# Side-chain substitutions in a nanobody directed against archaeal RelE

The target was the addiction module toxin RelE, from Archaea.

Target sequence: MYTDIYSEEITKKLAKLKKKDQKQYEKVLKKIDQILDNPQHRYKELHFIMKGVKRVHIGHFVLVFKINHINKIISFEDYDHHDNIYL

Starting nanobody, numbered sequentially along its chain: QVQLQESGGGSVQAGGSLKLSCAASGRDVSIFRMGWFRQAPGQDREFVATITSGGRTDYADSVKGRFTISRDNAKNTGYLQMNSLKPEDTAVYYCAAAEVPVSWSDLSKLYWGQGTQVTVSS

In silico complex, binder last:
């Protein structure tokens, strides 16, 4: 089972999301758990130049993470609207 | 703001079985990870088992094949079925839970129950 760690950025954004929109917060938690259950899945990269930086869509938002297969760690880096992530 | 209460502990002879329950209150824990740790006298608290919100499980090597973690989200409750018990399994068993973004490996940030004693006689 992979270990999850969280950046300061995503920690702040998820805390705000929990207060603003509990339903969307729960969707993000479910997606995080699915990613941790499927670390070998071929996730799309955020940008092809930024190797190792993965993303998934949750509605109009994007969850950004990295997978370290050597140490079995998934680092969740950011969560934001696709307009703010793909700039 | 999550309270966890373990039950089902007790004394059993080696080879016996027990089923522990962990009732959660205060919040719906269906999106939490739940788990069990144990602590024998004079030892550090050790990992036993964990279950994700999606039902994926993991076990310490010392209990694989003998213990089964499960959950019933409708009852807001986790379970640990312990079979083929050995004297070495004697410990206080603690239920634990965590919500994202709390890492499961950061024990100081988990919600904890008060523990239930399991004693296995030879």
């Amino acid at each position: 089972m992979y270990t999850d760690i969280y950046s300061e950025e995503i920690t702040k954004k998820l805390a705000k999301l929990k207060k603003k929109d509990q339903k969307q917060y729960e969707k993000v938690l479910k997606k995080i758990d699915q990613i941790l259950d499927n670390p070998q899945h071929r996730y799309k990269e955020l940008h092809f130049i930024m190797k190792g930086v993965k993303r998934v869509h949750i509605g109009h938002f994007v969850l950004v993470f990295k997978i370290n297969h050597i140490n079995k760690i998934i680092s969740f880096e950011d969560y934001d609207h696709h307009d703010n992530i793909y700039l | 703001q999550v309270q966890l209460q373990e039950s089902g502990g007790g004394s059993v002879q080696a080879g016996g079985s027990l089923k522990l329950s962990c009732a959660a209150s205060g919040r719906d824990v269906s999106i939490f990870r739940m788990g069990w740790f144990r602590q024998a006298p004079g030892q550090d608290r050790e990992f036993v088992a964990t279950i994700t919100s999606g039902g994926r499980t993991d076990y310490a090597d010392s209990v694989k094949g003998r213990f089964t973690i499960s959950r019933d989200n409708a009852k807001n409750t986790g379970y640990l079925q312990m079979n083929s018990l050995k004297p070495e399994d004697t410990a206080v068993y603690y239920c634990a839970a965590a919500e994202v973004p709390v890492s499961w490996s950061d024990l100081s940030k988990l919600y904890w129950g008060q523990g239930t004693q399991v004693t296995v006689s030879s």

All structures and binding effects were computed rather than measured, and may be mistaken.

1. Valine in place of the binder's Glu99 and arginine in place of Ser103, both in CDR3, lowered predicted affinity. Neither the starting design nor this mutant could be placed reliably on the target, so no contacts were available to explain the difference. The starting design remained the template, the sequence on which the next mutant was built.

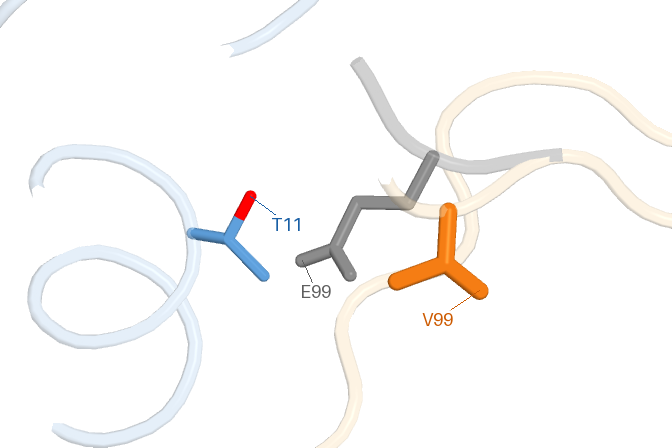
Valine in place of Glu99 near target Thr11, with the earlier binder laid onto the new pose, the old side chain gray, the new one orange and target residues blue. Dashes in these pictures mark polar contacts in a single prediction; the description keeps to bonds found in a majority of the models.

2. With serine in place of Thr52 in CDR2 and isoleucine in place of Val100 in CDR3, predicted binding was improved. A well-defined complex emerged, in which Ser52 formed a hydrogen bond with target Asp33. Ile100 lay against target Tyr6, Leu29 and Ile32, a hydrophobic surface suited to an aliphatic side chain, and made a backbone hydrogen bond to Tyr25. Either substitution, or both, could have been responsible, and the mutant became the template.

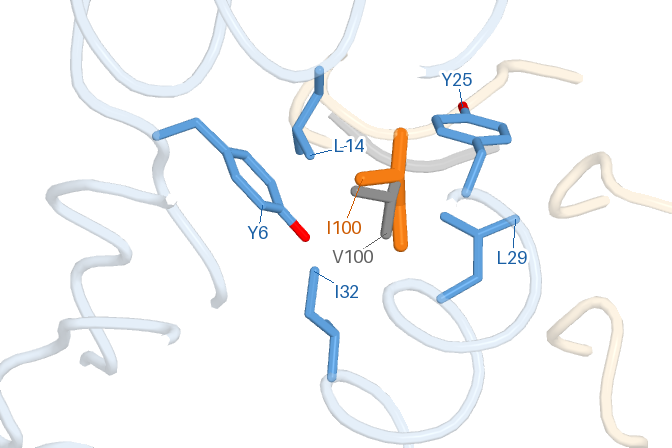
Isoleucine in place of Val100, with target Tyr6, Leu14, Tyr25, Leu29 and Ile32.

3. Tryptophan in place of Leu107 in CDR3 made the modelled interaction much stronger. Neither side chain touched the target consistently, so the effect was probably indirect, perhaps through the conformation of the loop. The binder's Arg56 exchanged its salt bridge to target Asp33 for one to Asp37, while settling against Asp33. Target Lys18 came to rest against the binder's Ile31 instead of Glu99, and Ile100 left target Tyr6. Trp107 was carried forward.

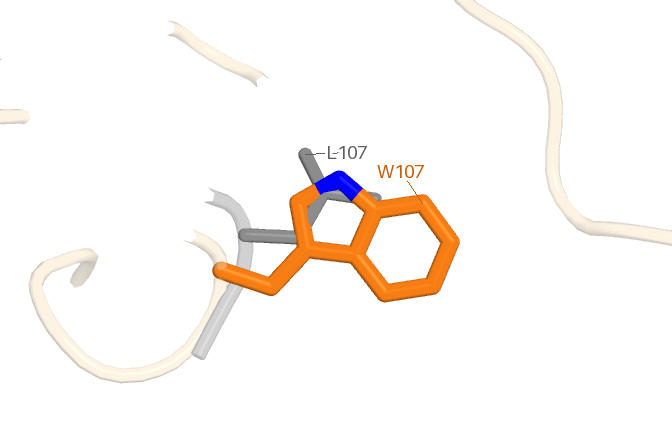
Tryptophan in place of Leu107, with the earlier binder laid onto the new pose and no target residue near enough to draw.

4. The predicted effect of valine in place of Pro101 in CDR3 was strongly negative. The proline had nestled among target Tyr6, Leu14, Tyr25 and Leu29, with a backbone hydrogen bond to Thr11, whereas the mutant had no dependable binding orientation. Since valine is also small and nonpolar, the shape of the ring or its restraint of the backbone seemed to matter beyond hydrophobicity. The template was unchanged.

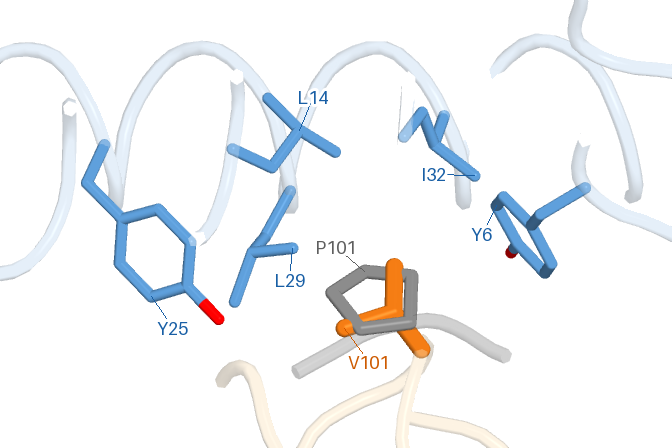
Valine in place of Pro101, with target Tyr6, Leu14, Tyr25, Leu29 and Ile32.

5. Glycine in place of the binder's Pro101 greatly reduced predicted binding, and the complex was again poorly defined. Glycine offers no side chain to the target's aromatic and aliphatic cluster and leaves the backbone unusually flexible, so both packing and loop rigidity may have suffered. Proline was retained.

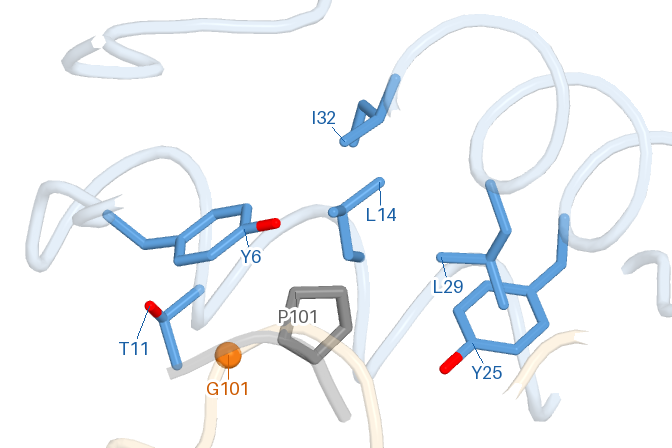
Glycine in place of Pro101, with target Tyr6, Thr11, Leu14, Tyr25, Leu29 and Ile32.

6. Asparagine in place of Ile100, together with phenylalanine in place of Ser103, gave a much lower predicted affinity. In the template, Ile100 had covered target Thr11, Ala15, Lys18 and Tyr25, while Ser103 lay against Ile5 and hydrogen-bonded to the backbone of Tyr6 in a target strand. The mutant, which could not be positioned with confidence, was discarded. It lacked both a nonpolar side chain and a hydroxyl group, and the two losses could not be weighed separately.

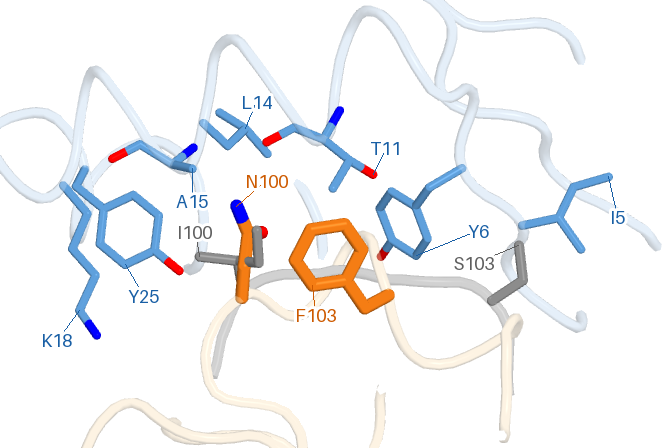
Asparagine in place of Ile100 and phenylalanine in place of Ser103, laid onto the earlier pose, near target Ile5, Tyr6, Thr11, Ala15, Lys18 and Tyr25.

7. For leucine in place of Ile31 in CDR1, the predicted effect was positive. Isoleucine had contacted target Lys18, Tyr25 and Glu26. Leucine kept the latter two and gave up Lys18 for Gln22 and Leu29. Because it branches one carbon farther from the backbone, it may have fitted better along this face of the target helix. This mutant became the template.

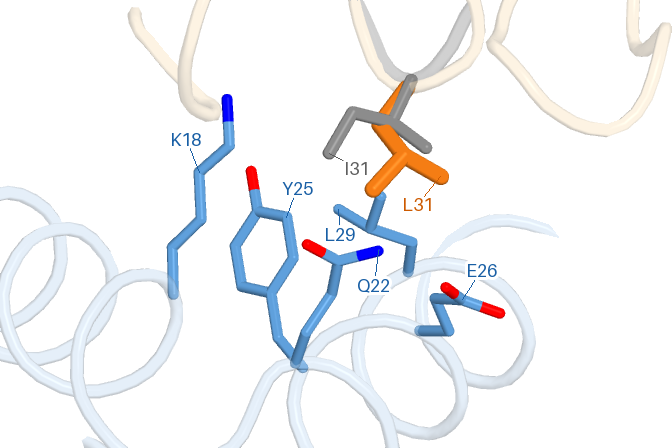
Leucine in place of Ile31, with target Lys18, Gln22, Tyr25, Glu26 and Leu29.

8. Threonine in place of the binder's Ile100 weakened the modelled interaction sharply. Isoleucine had rested on target Thr11 and Ala15, but threonine lay against Tyr6 and Leu29, with a backbone hydrogen bond to Tyr25. The binder's Glu99 and Pro101 lost their backbone hydrogen bonds to target Tyr25 and Thr11, respectively, and a new bond from Ser103 to the backbone of target Asp4 did not compensate. The smaller, more polar side chain apparently failed to hold the loop in position, and isoleucine was kept.

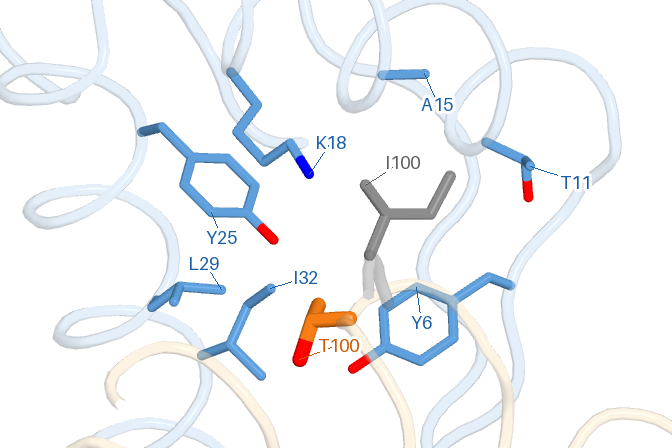
Threonine in place of Ile100, with target Tyr6, Thr11, Ala15, Lys18, Tyr25, Leu29 and Ile32.

9. With phenylalanine in place of the binder's Pro101, predicted affinity was far lower. No credible complex was obtained, although an aromatic ring might seem well matched to target Tyr6 and Tyr25. Larger, smaller and similarly sized replacements had now all fared poorly, which pointed to a need for proline's particular geometry. The template stood.

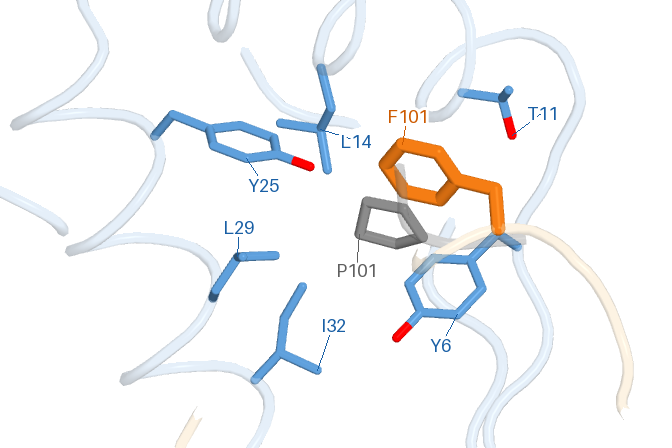
Phenylalanine in place of Pro101, with target Tyr6, Thr11, Leu14, Tyr25, Leu29 and Ile32.

10. Tyrosine in place of Leu31 in CDR1 reduced predicted binding. It stayed against target Glu26 and added a hydrogen bond to it, but abandoned Gln22, Tyr25 and Leu29. The binder's Ile100 gained contact with target Leu14, Lys18 and Tyr25, while Pro101 lost Tyr25. The new polar bond seemed to be worth less than leucine's broad fit against the helix, and leucine stayed.

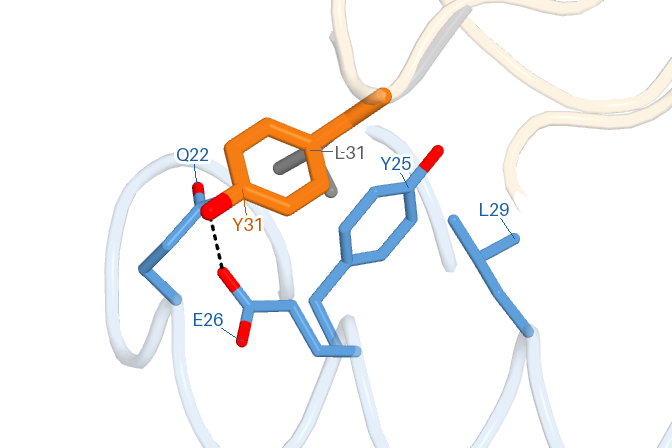
Tyrosine in place of Leu31, with target Gln22, Tyr25, Glu26 and Leu29.

11. Arginine in place of Ser53 in CDR2 had a large negative predicted effect. Serine had only grazed target Leu29, whereas arginine lay against it, hydrogen-bonded to its backbone and formed a salt bridge with Asp33. However, the binder's Leu31 lost target Gln22, Tyr25 and Leu29, and Ile100 moved toward Tyr6 and Leu29. The long side chain may have made its contacts by displacing more valuable ones, and it was not adopted.

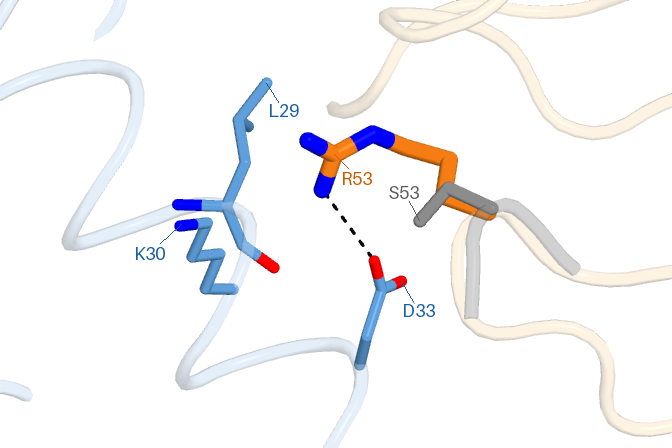
Arginine in place of Ser53, with the earlier binder laid onto the new pose, near target Leu29, Lys30 and Asp33.

12. When methionine stood in place of Ser52 in CDR2, the modelled interaction became much weaker. The hydrogen bond to target Asp33 gave way to packing against Met1 and Asp33, and the binder shifted on the target. Its Leu31 left target Gln22, Arg56 left Asp33, Glu99 lost its backbone bond to Tyr25, and Ile100 again moved to Tyr6 and Leu29. A small hydrogen-bond donor appeared to suit the neighboring carboxylate better than a long nonpolar chain. Serine was retained.

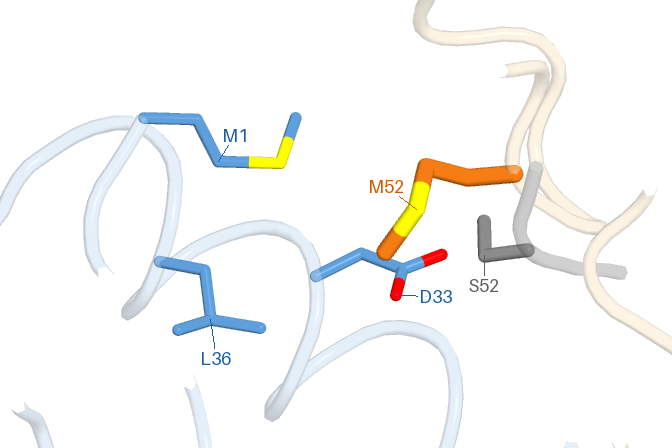
Methionine in place of Ser52, with target Met1, Asp33 and Leu36.

13. Leucine in place of both Phe32 in CDR1 and Pro101 in CDR3 left predicted binding greatly reduced. Phe32 had made only marginal contact with target Lys18, while Pro101 had occupied the hydrophobic cluster. The mutant had no reliable placement and was set aside. Given the earlier single substitutions, loss of the proline could have sufficed, so little was learned about position 32.

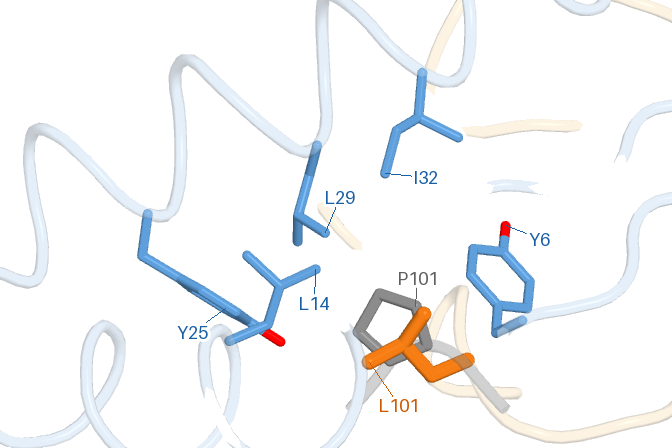
Leucine in place of Pro101, with target Tyr6, Leu14, Tyr25, Leu29 and Ile32.

14. Tyrosine in place of Thr57 in CDR2 and tryptophan in place of Glu99 in CDR3 lowered predicted affinity substantially, and the binding orientation became uncertain. Thr57 had merely brushed target Met1, but Glu99 had formed a salt bridge with Lys18 and a backbone hydrogen bond to Tyr25. Loss of the charge was a plausible cause, although either bulky ring might also have crowded the interface. Neither substitution was kept.

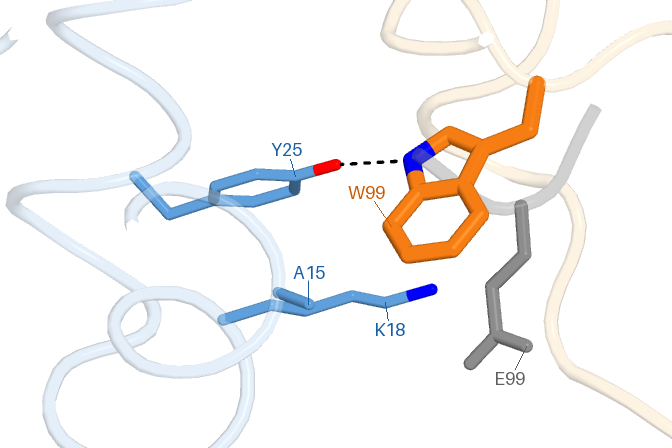
Tryptophan in place of Glu99, with target Ala15, Lys18 and Tyr25.

15. The mutant with glutamate in place of Ile100 and phenylalanine in place of Val102 was far inferior by the score. Glu100 left target Thr11 and Ala15 for Leu29 and a backbone bond to Tyr25, while Phe102, like the valine, scarcely reached the target. The binder's Glu99 and Pro101 lost their backbone hydrogen bonds, and Leu31 lost target Leu29. The resemblance to the threonine mutant suggested that position 100 disfavored polar side chains, though the phenylalanine may have contributed. The template was unchanged.

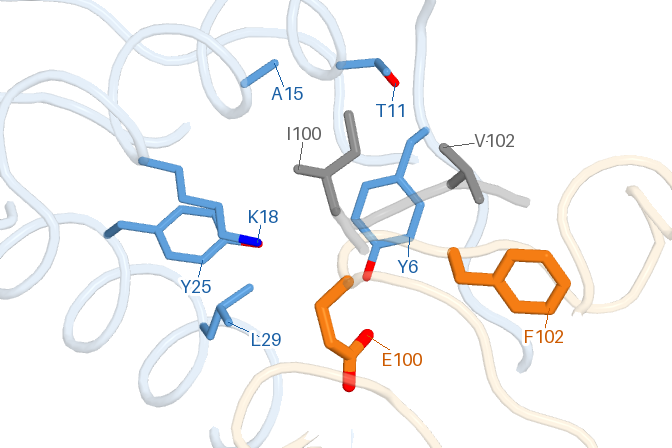
Glutamate in place of Ile100 and phenylalanine in place of Val102, near target Tyr6, Thr11, Ala15, Lys18, Tyr25 and Leu29.

16. With serine in place of the binder's Glu99, predicted affinity fell steeply. The short, neutral residue made no lasting contact, forfeiting both the salt bridge to target Lys18 and the backbone bond to Tyr25. The binder's Pro101 also lost its bond to target Thr11. As this substitution was made alone, it supported the inference that the glutamate both paired with the lysine and helped to seat the loop. Glu99 was retained.

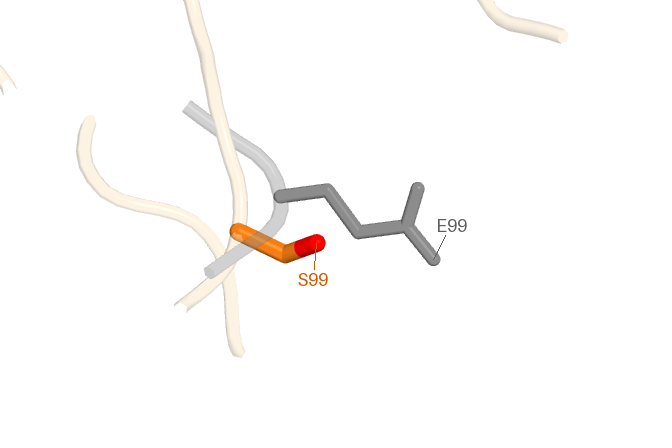
Serine in place of Glu99, with the earlier binder laid onto the new pose and no target residue near enough to draw.

17. Lysine in place of Arg56 in CDR2, combined with asparagine in place of Pro101, made the modelled interaction far weaker. Arg56 had stretched across target Met1, Asp33 and Leu36 and formed a salt bridge with Asp37. Lysine preserved the charge, but the mutant yielded no trustworthy complex and was dropped. Because the proline was removed as well, the suitability of lysine remained unknown.

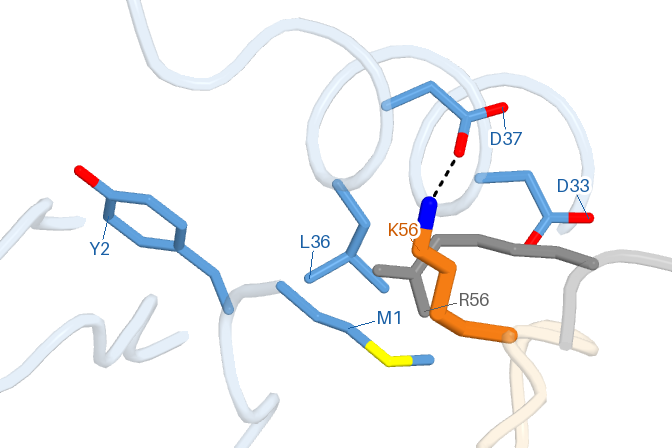
Lysine in place of Arg56, with target Met1, Tyr2, Asp33, Leu36 and Asp37.

18. Asparagine in place of Asp106 in CDR3 reduced predicted binding by a wide margin. Neither residue had persistent contact with the target, so direct interactions did not explain the result. The binder's Ile100 nevertheless moved from target Thr11 and Ala15 to Tyr6 and Leu29, and took over the backbone bond to Tyr25 from Glu99. The aspartate's charge may have helped to maintain the loop's shape, and it was kept.

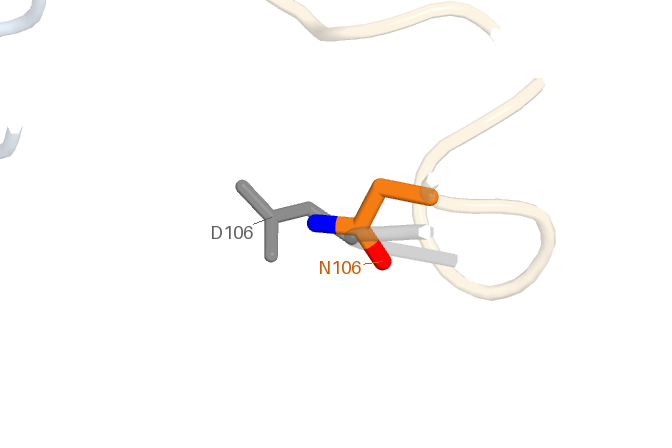
Asparagine in place of Asp106, with no target residue near enough to draw.

The best design was therefore the seventh mutant, which carried leucine in place of Ile31, serine in place of Thr52, isoleucine in place of Val100 and tryptophan in place of Leu107. Its predicted affinity was much higher than that of the starting design, and its interface was modelled with confidence.

Final sequence: QVQLQESGGGSVQAGGSLKLSCAASGRDVSLFRMGWFRQAPGQDREFVATISSGGRTDYADSVKGRFTISRDNAKNTGYLQMNSLKPEDTAVYYCAAAEIPVSWSDWSKLYWGQGTQVTVSS

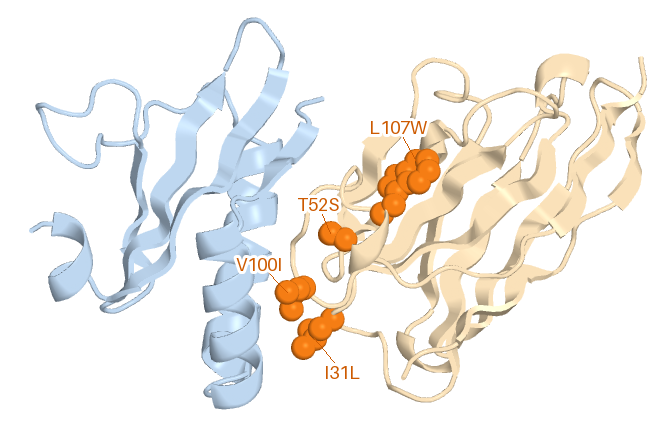
The final complex, with the target in pale blue, the binder in pale orange and the side chains that differ from the start as orange spheres.

The predictions favored a binder anchored by CDR3, with proline at 101 among target Tyr6, Leu14, Tyr25 and Leu29. Beside it they favored an acidic residue at 99 facing target Lys18, and nonpolar isoleucine at 100 on Thr11 and Ala15. Trp107 and Asp106 were preferred despite lacking steady target contact, probably as supports for the loop. In CDR1, leucine at 31 suited the target helix from Gln22 to Leu29 better than isoleucine or tyrosine, and in CDR2 a small donor at 52 suited target Asp33.

Other contacts were present but never tested in isolation: the binder's Ser103 bonded to the backbone of target Tyr6, Arg56 paired with target Asp37, Arg33 paired with target Asp4, and Asp58 lay against target Met1. The binder's Arg27 remained near the like charge of target Lys18, a possible liability.

The predictions disfavored replacing Pro101, removing the charge at 99 or 106, making position 100 polar, and placing long side chains at 52 or 53. An added hydrogen bond or salt bridge brought no predicted benefit when it came at the expense of Leu31's packing or the seating of CDR3.